The binder covered a helical surface of its target, where aromatic and aliphatic side chains lay among charged ones. The target was a Sigma-70 region 4 type 2 protein from Cellulosilyticum, possibly a single domain of it, and the binder was a nanobody, numbered here sequentially rather than by an antibody scheme.

Target sequence: MTIKQKLQRYANLLDQARELEYRIAEIKEHMTSVSSTNFDNMPICHGNNDKLTEALCKLKDLRDKYIELWGKVAEEELEVIDMISKLDYQEQKLIRLHYIDCKPLEEISCILGYTYRHTSRIYKRIYEKLEKMS

Starting binder: QVQLVESGGGLVQAGGSLRLSCAASGRTISTLDAGWFRQAPGKEREFVAVVLWSGGATDYAHSVKGRFTISRDNAKNTVYLQMNSLKPEDTAVYYCAVRDPRRTSGYQHYWGQGTQVTVSS

The two are predicted to dock like this:
Amino acid sequence: MTIKQKLQRYANLLDQARELEYRIAEIKEHMTSVSSTNFDNMPICHGNNDKLTEALCKLKDLRDKYIELWGKVAEEELEVIDMISKLDYQEQKLIRLHYIDCKPLEEISCILGYTYRHTSRIYKRIYEKLEKMS
Amino acid sequence: QVQLVESGGGLVQAGGSLRLSCAASGRTISTLDAGWFRQAPGKEREFVAVVLWSGGATDYAHSVKGRFTISRDNAKNTVYLQMNSLKPEDTAVYYCAVRDPRRTSGYQHYWGQGTQVTVSS
């Protein structure tokens, strides 16, 4: 697996975890709009509204998936931290902004106060360094 | 920012018990997911247990299920790992980690420095 593929795998796991959290929050928001009850502790009784029961079951299913992903995200994050620790501070900041925060190089240039050309040169230098380490 | 300090490790005979503590500072853990990982010599760090902040759902690695229990005390800002029926295979450095599930930027986890657990046969 190439270094670029490892970074992309980590970014994809992060996106999946964030998506599950968004879906969980969305279900909770819909439940709140029809009830003022805290759904995390709400007992489920037979004969209740089928829509509420379905929402609580889906919430549980999504939470179970999120827990499984939690460990994988943490493990991949450690691999990324170790891999980029050999880069200088400027290079590490660029990689974090690009792969973790999902920002395009144009936006990173603005954040760091660089020209796009300079940002692109740093980006290329990062891959040259990382390929030598593999 | 969150700083985590693990304690409670040590040397124990197989079949014995230990309780690890992870004291957090700089931020309350009441809205954070918390977990434990371990790393045996020459091996990759591996997941052990997690407890979610909302609803308190837990999960465990298959190798520790039924023997280890993760818990949290939000008032003391501390995460615990109760380890029973310890085996030599449990020998590792144990790391505490926390994550804010609402965080959208930067590294997702804060890590402690680790505490050594050694189980002799």

Each candidate carried one change to the parent, the best design so far. All structures and outcomes came from computation, and none from an assay.

The first candidate was H109S, in CDR3. The histidine had rested against the target's W70, V73 and A74 and hydrogen-bonded to E77 through both backbone and side chain. For this variant, the predicted affinity declined. No reliable bound structure emerged, but serine was probably too short to cover that patch and reach E77. The parent stayed.

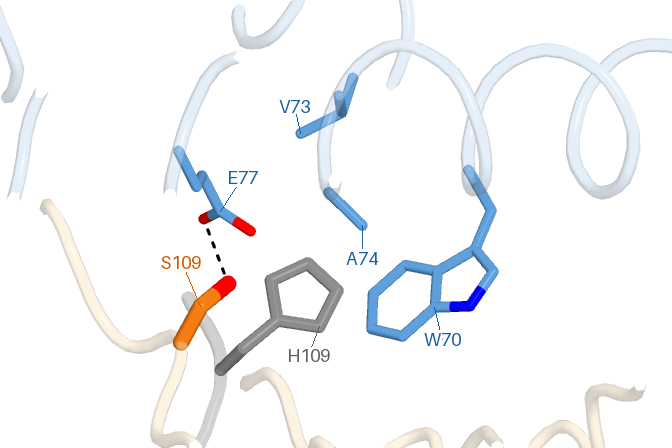
H109S beside the target's W70, V73, A74 and E77, with the old side chain gray, the new one orange and target residues blue. In every panel, a dashed line is a polar contact in that particular model; the text counts only contacts that most of the models share.

A97L changed a CDR3 alanine that had only grazed the target's W70. Predicted binding rose sharply. The leucine settled against W70, while the binder's F37 and H109 lost contact with that ring and F37 met the target's E75. Leucine likely filled a space beside the tryptophan that a methyl group could not. This candidate became the parent.

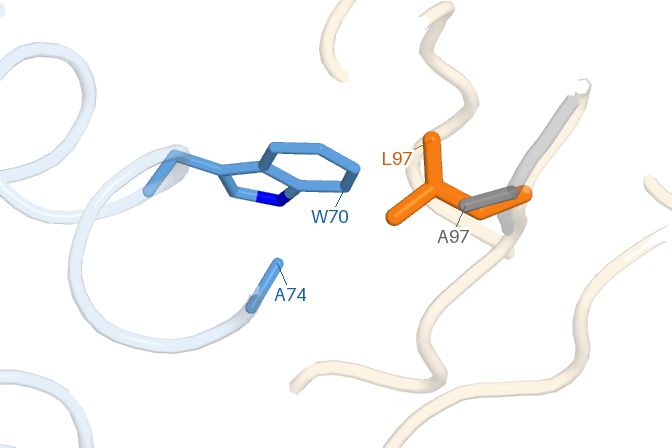
A97L with the target's W70 and A74.

Next came T104S, at a CDR3 residue whose backbone hydrogen-bonded to the target's R18. With this change, the binder was predicted to hold the target far less firmly. Serine hardly reached R18, and the binder also lost G106's backbone bond to D101, Q108's contact with L14 and H109's with V73. Threonine's branched side chain may have kept the loop in shape, so that removing one methyl group disturbed several neighbors. The change was dropped.

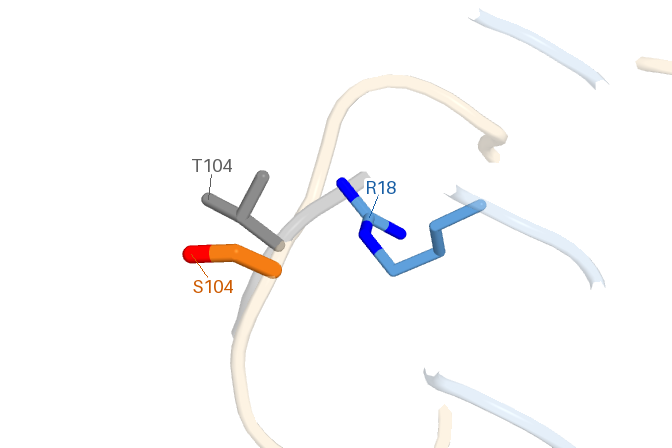
T104S with the target's R18.

Y107R replaced a CDR3 tyrosine that lay among the target's E77, I81, R96 and I100. The modelling suggested poorer binding. Arginine only brushed E77 and I81 and made no contact with the other two. A broad ring probably suited the isoleucines better than a flexible, charged chain, which R96 could also have repelled. Tyrosine was kept.

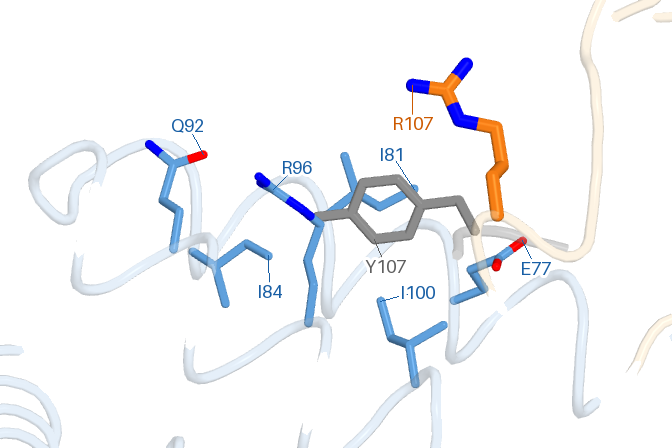
Y107R among the target's E77, I81, I84, Q92, R96 and I100.

In R99M, the original CDR3 arginine had hydrogen-bonded to the target's Y66 and leaned against W70, while sitting near the like charge of R18. The predicted affinity declined steeply, and the complex could not be modelled with confidence. Methionine would have removed any repulsion from R18, but the bond to Y66 and arginine's fit against W70 were probably worth more. The parent was unchanged.

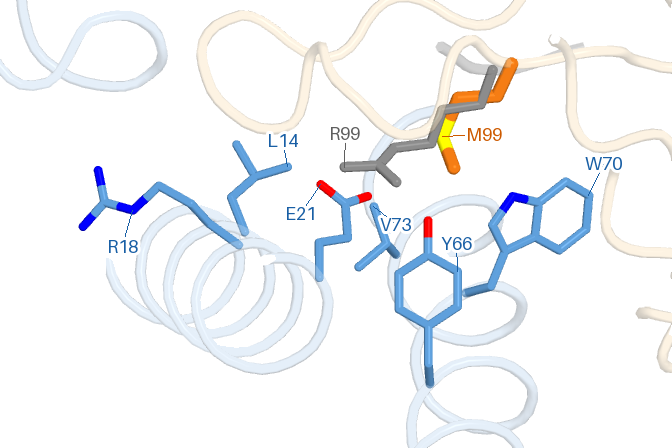
R99M with the target's L14, R18, E21, Y66, W70 and V73.

S105K altered a CDR3 serine in faint contact with the target's R18 and D101. Predicted binding dropped. The lysine lay against D101 without forming a salt bridge, and the binder's R99 was no longer close to R18. The contacts did not explain the loss, though a longer side chain may have strained the loop. Serine remained.

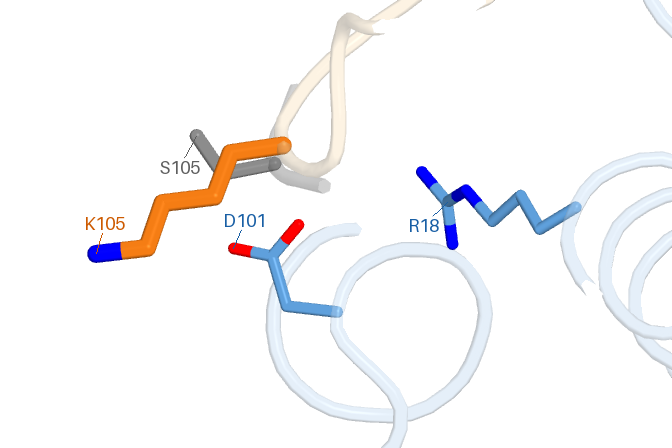
S105K with the target's R18 and D101.

S105L put leucine in place of the same serine near R18 and D101. The binder was expected to hold the target much less firmly. Leucine also pressed against D101, while the binder's Y107 lost contact with E77 and F47 shifted from G71 to W70. Since both charged and nonpolar replacements fared worse, this position probably favored a small residue. The parent again stood.

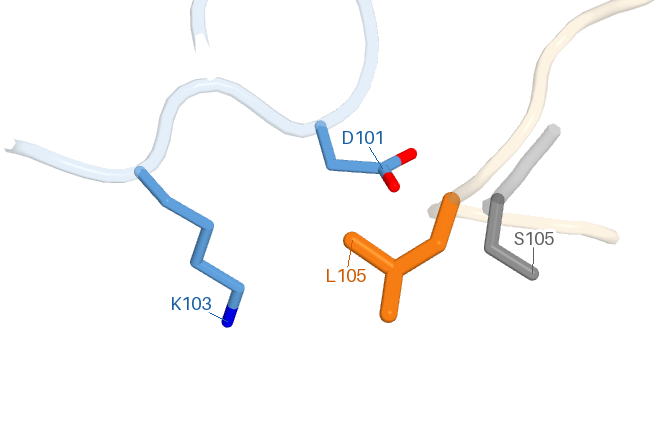
S105L with the target's D101 and K103.

In CDR2, S54D changed a serine that hydrogen-bonded to the target's K28. The computation pointed to better binding. Aspartate formed salt bridges with both K28 and R63. Its negative charge likely complemented this basic patch better than a neutral hydroxyl had. The candidate became the parent, carrying A97L+S54D.

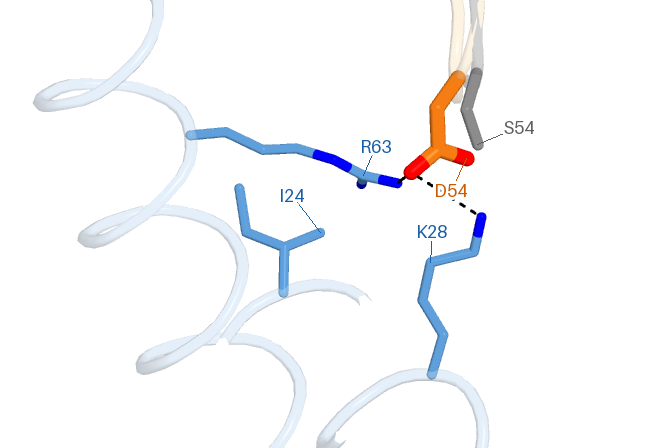
S54D with the target's I24, K28 and R63.

L52R, also in CDR2, replaced a leucine resting against the target's Y66 and I67. The predicted affinity improved. Arginine kept those contacts, added one with R63 and formed a salt bridge with E21, while the binder's A57 came up against R63 and I67. Its long stem apparently did leucine's job as its tip reached an acidic partner, outweighing the like charge of R63. The new parent carried A97L+S54D+L52R.

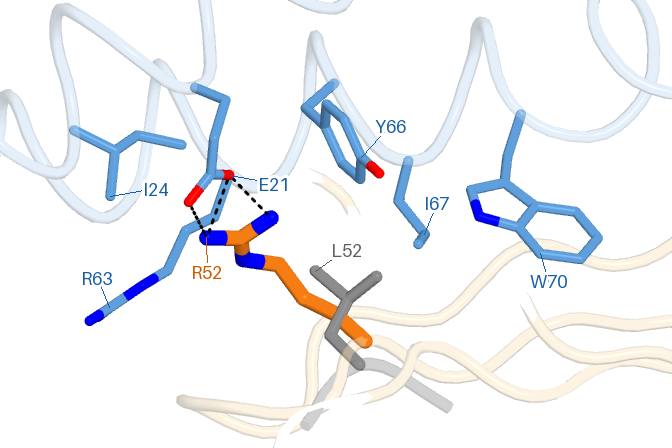
L52R among the target's E21, I24, R63, Y66, I67 and W70.

D33H changed a CDR1 aspartate that by then touched and hydrogen-bonded to both Y66 and W70 of the target. Predicted binding dropped heavily, and no trustworthy bound arrangement was found. A carboxylate can accept hydrogen bonds from a tyrosine hydroxyl and a tryptophan NH together, a geometry histidine probably could not reproduce. Aspartate stayed.

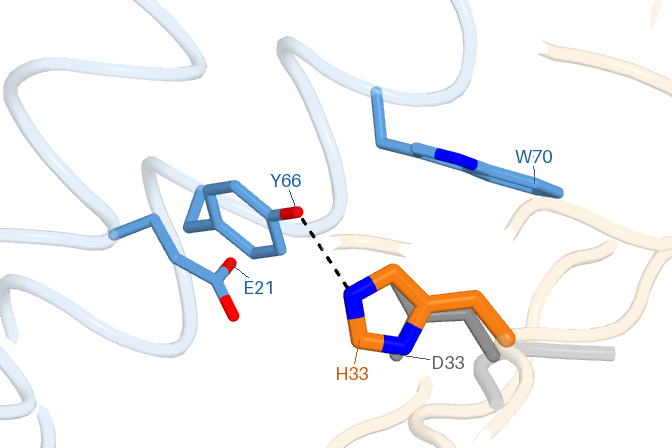
D33H with the target's E21, Y66 and W70.

P101N replaced a CDR3 proline that sat against the target's E21 and Y66. In the prediction, the binder held the target far less firmly. Asparagine made only glancing contact with either residue. The binder's R99 lost its bond to Y66 and paired with E77, and W53 gained a hydrogen bond to E21. Proline's rigid ring had probably positioned the loop, and the new polar contacts did not appear to compensate. The change was discarded.

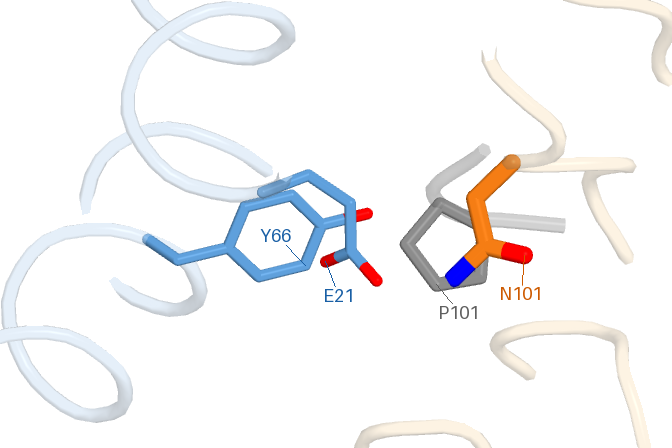
P101N with the target's E21 and Y66.

L97I exchanged the binder's leucine against the target's W70 for its isomer. The modelling suggested essentially unchanged binding. Isoleucine also contacted W70, and the binder's H109 gained some contact with E77. Either branched side chain seemed able to fill the space, and the parent kept leucine.

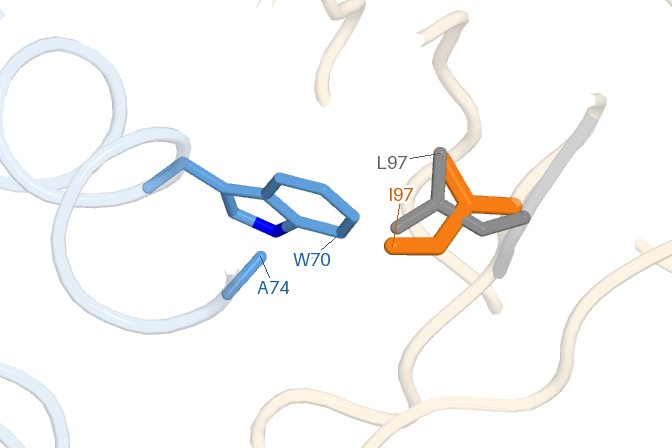
L97I with the target's W70 and A74.

L97M put methionine in place of that same leucine beside W70. The predicted affinity declined markedly. Methionine touched both W70 and A74, and the binder's F37 and F47 also met W70, but R103 and T104 lost their backbone bonds to R18. The longer, unbranched chain may have shifted how the binder sat, gaining local contact at the expense of CDR3's hold elsewhere. Leucine was retained.

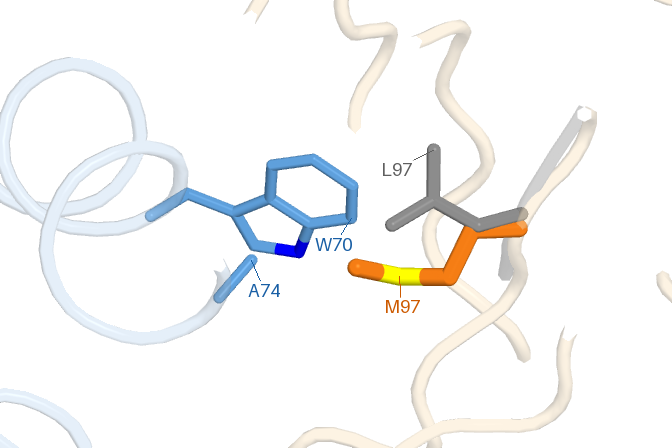
L97M with the target's W70 and A74.

D33G removed the binder side chain that hydrogen-bonded to the target's Y66 and W70. Predicted binding fell a long way, leaving no dependable structure to inspect. Glycine could neither supply those side-chain bonds nor crowd its neighbors, so the loss suggested that aspartate contributed more than a convenient size. The parent stayed as it was.

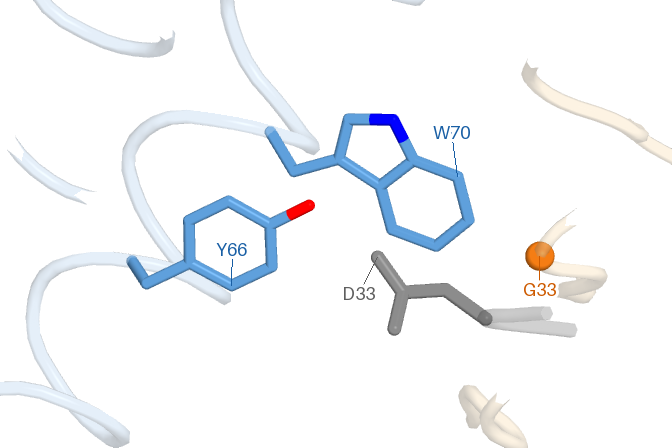
D33G with the target's Y66 and W70.

D33K reversed the charge of the same aspartate at Y66 and W70. The binder was predicted to hold the target much less firmly, and again its placement was uncertain. Lysine's charged amine donates hydrogen bonds but cannot accept them. Like histidine and glycine, it probably could not stand in for the carboxylate, and it was not kept.

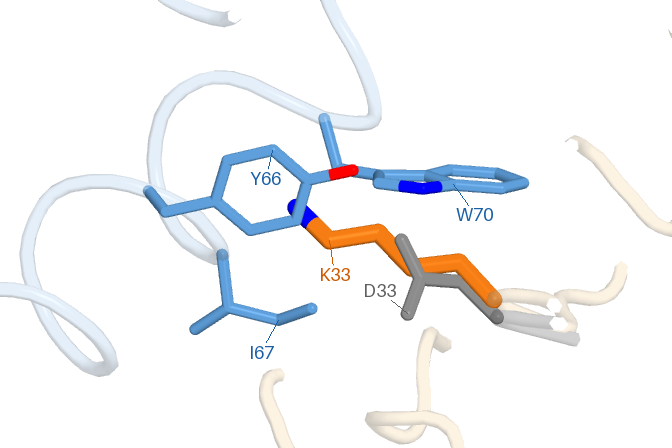
D33K laid onto the parent's pose, with the target's Y66, I67 and W70.

The best design overall carried A97L+S54D+L52R. It was predicted to bind far better than the starting nanobody, and its interface was modelled with confidence.

Final binder: QVQLVESGGGLVQAGGSLRLSCAASGRTISTLDAGWFRQAPGKEREFVAVVRWDGGATDYAHSVKGRFTISRDNAKNTVYLQMNSLKPEDTAVYYCLVRDPRRTSGYQHYWGQGTQVTVSS

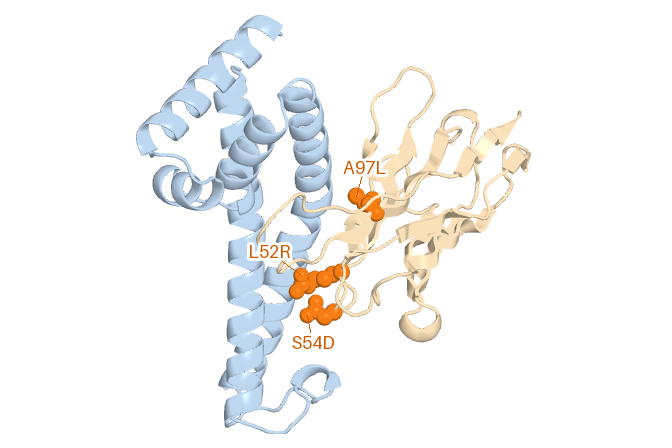
The whole final complex, with the target pale blue, the binder pale orange and side chains that differ from the start shown as orange spheres.

The predictions favored a binder built around the target's Y66 and W70. On the binder, that meant aspartate at 33 to hydrogen-bond to both, arginine at 99 to bond to Y66 and lean on W70, and a branched leucine or isoleucine at 97 against W70. In CDR2, they favored charges matched to the target: aspartate at 54 for K28 and R63, and arginine at 52 to cover Y66 and I67 while reaching E21.

Along the rest of CDR3, they favored tyrosine at 107 against the target's I81 and I100, and histidine at 109 by V73, A74 and E77. The binder's P101, T104 and small S105 seemed to preserve the loop shape that presented its backbone to the target's R18 and D101. The changes to avoid, by these predictions, were replacing D33 or R99, trading the rings at 107 and 109 for a charged or small residue, loosening the loop at 101 or 104, and adding bulk at 105 or a long unbranched chain at 97.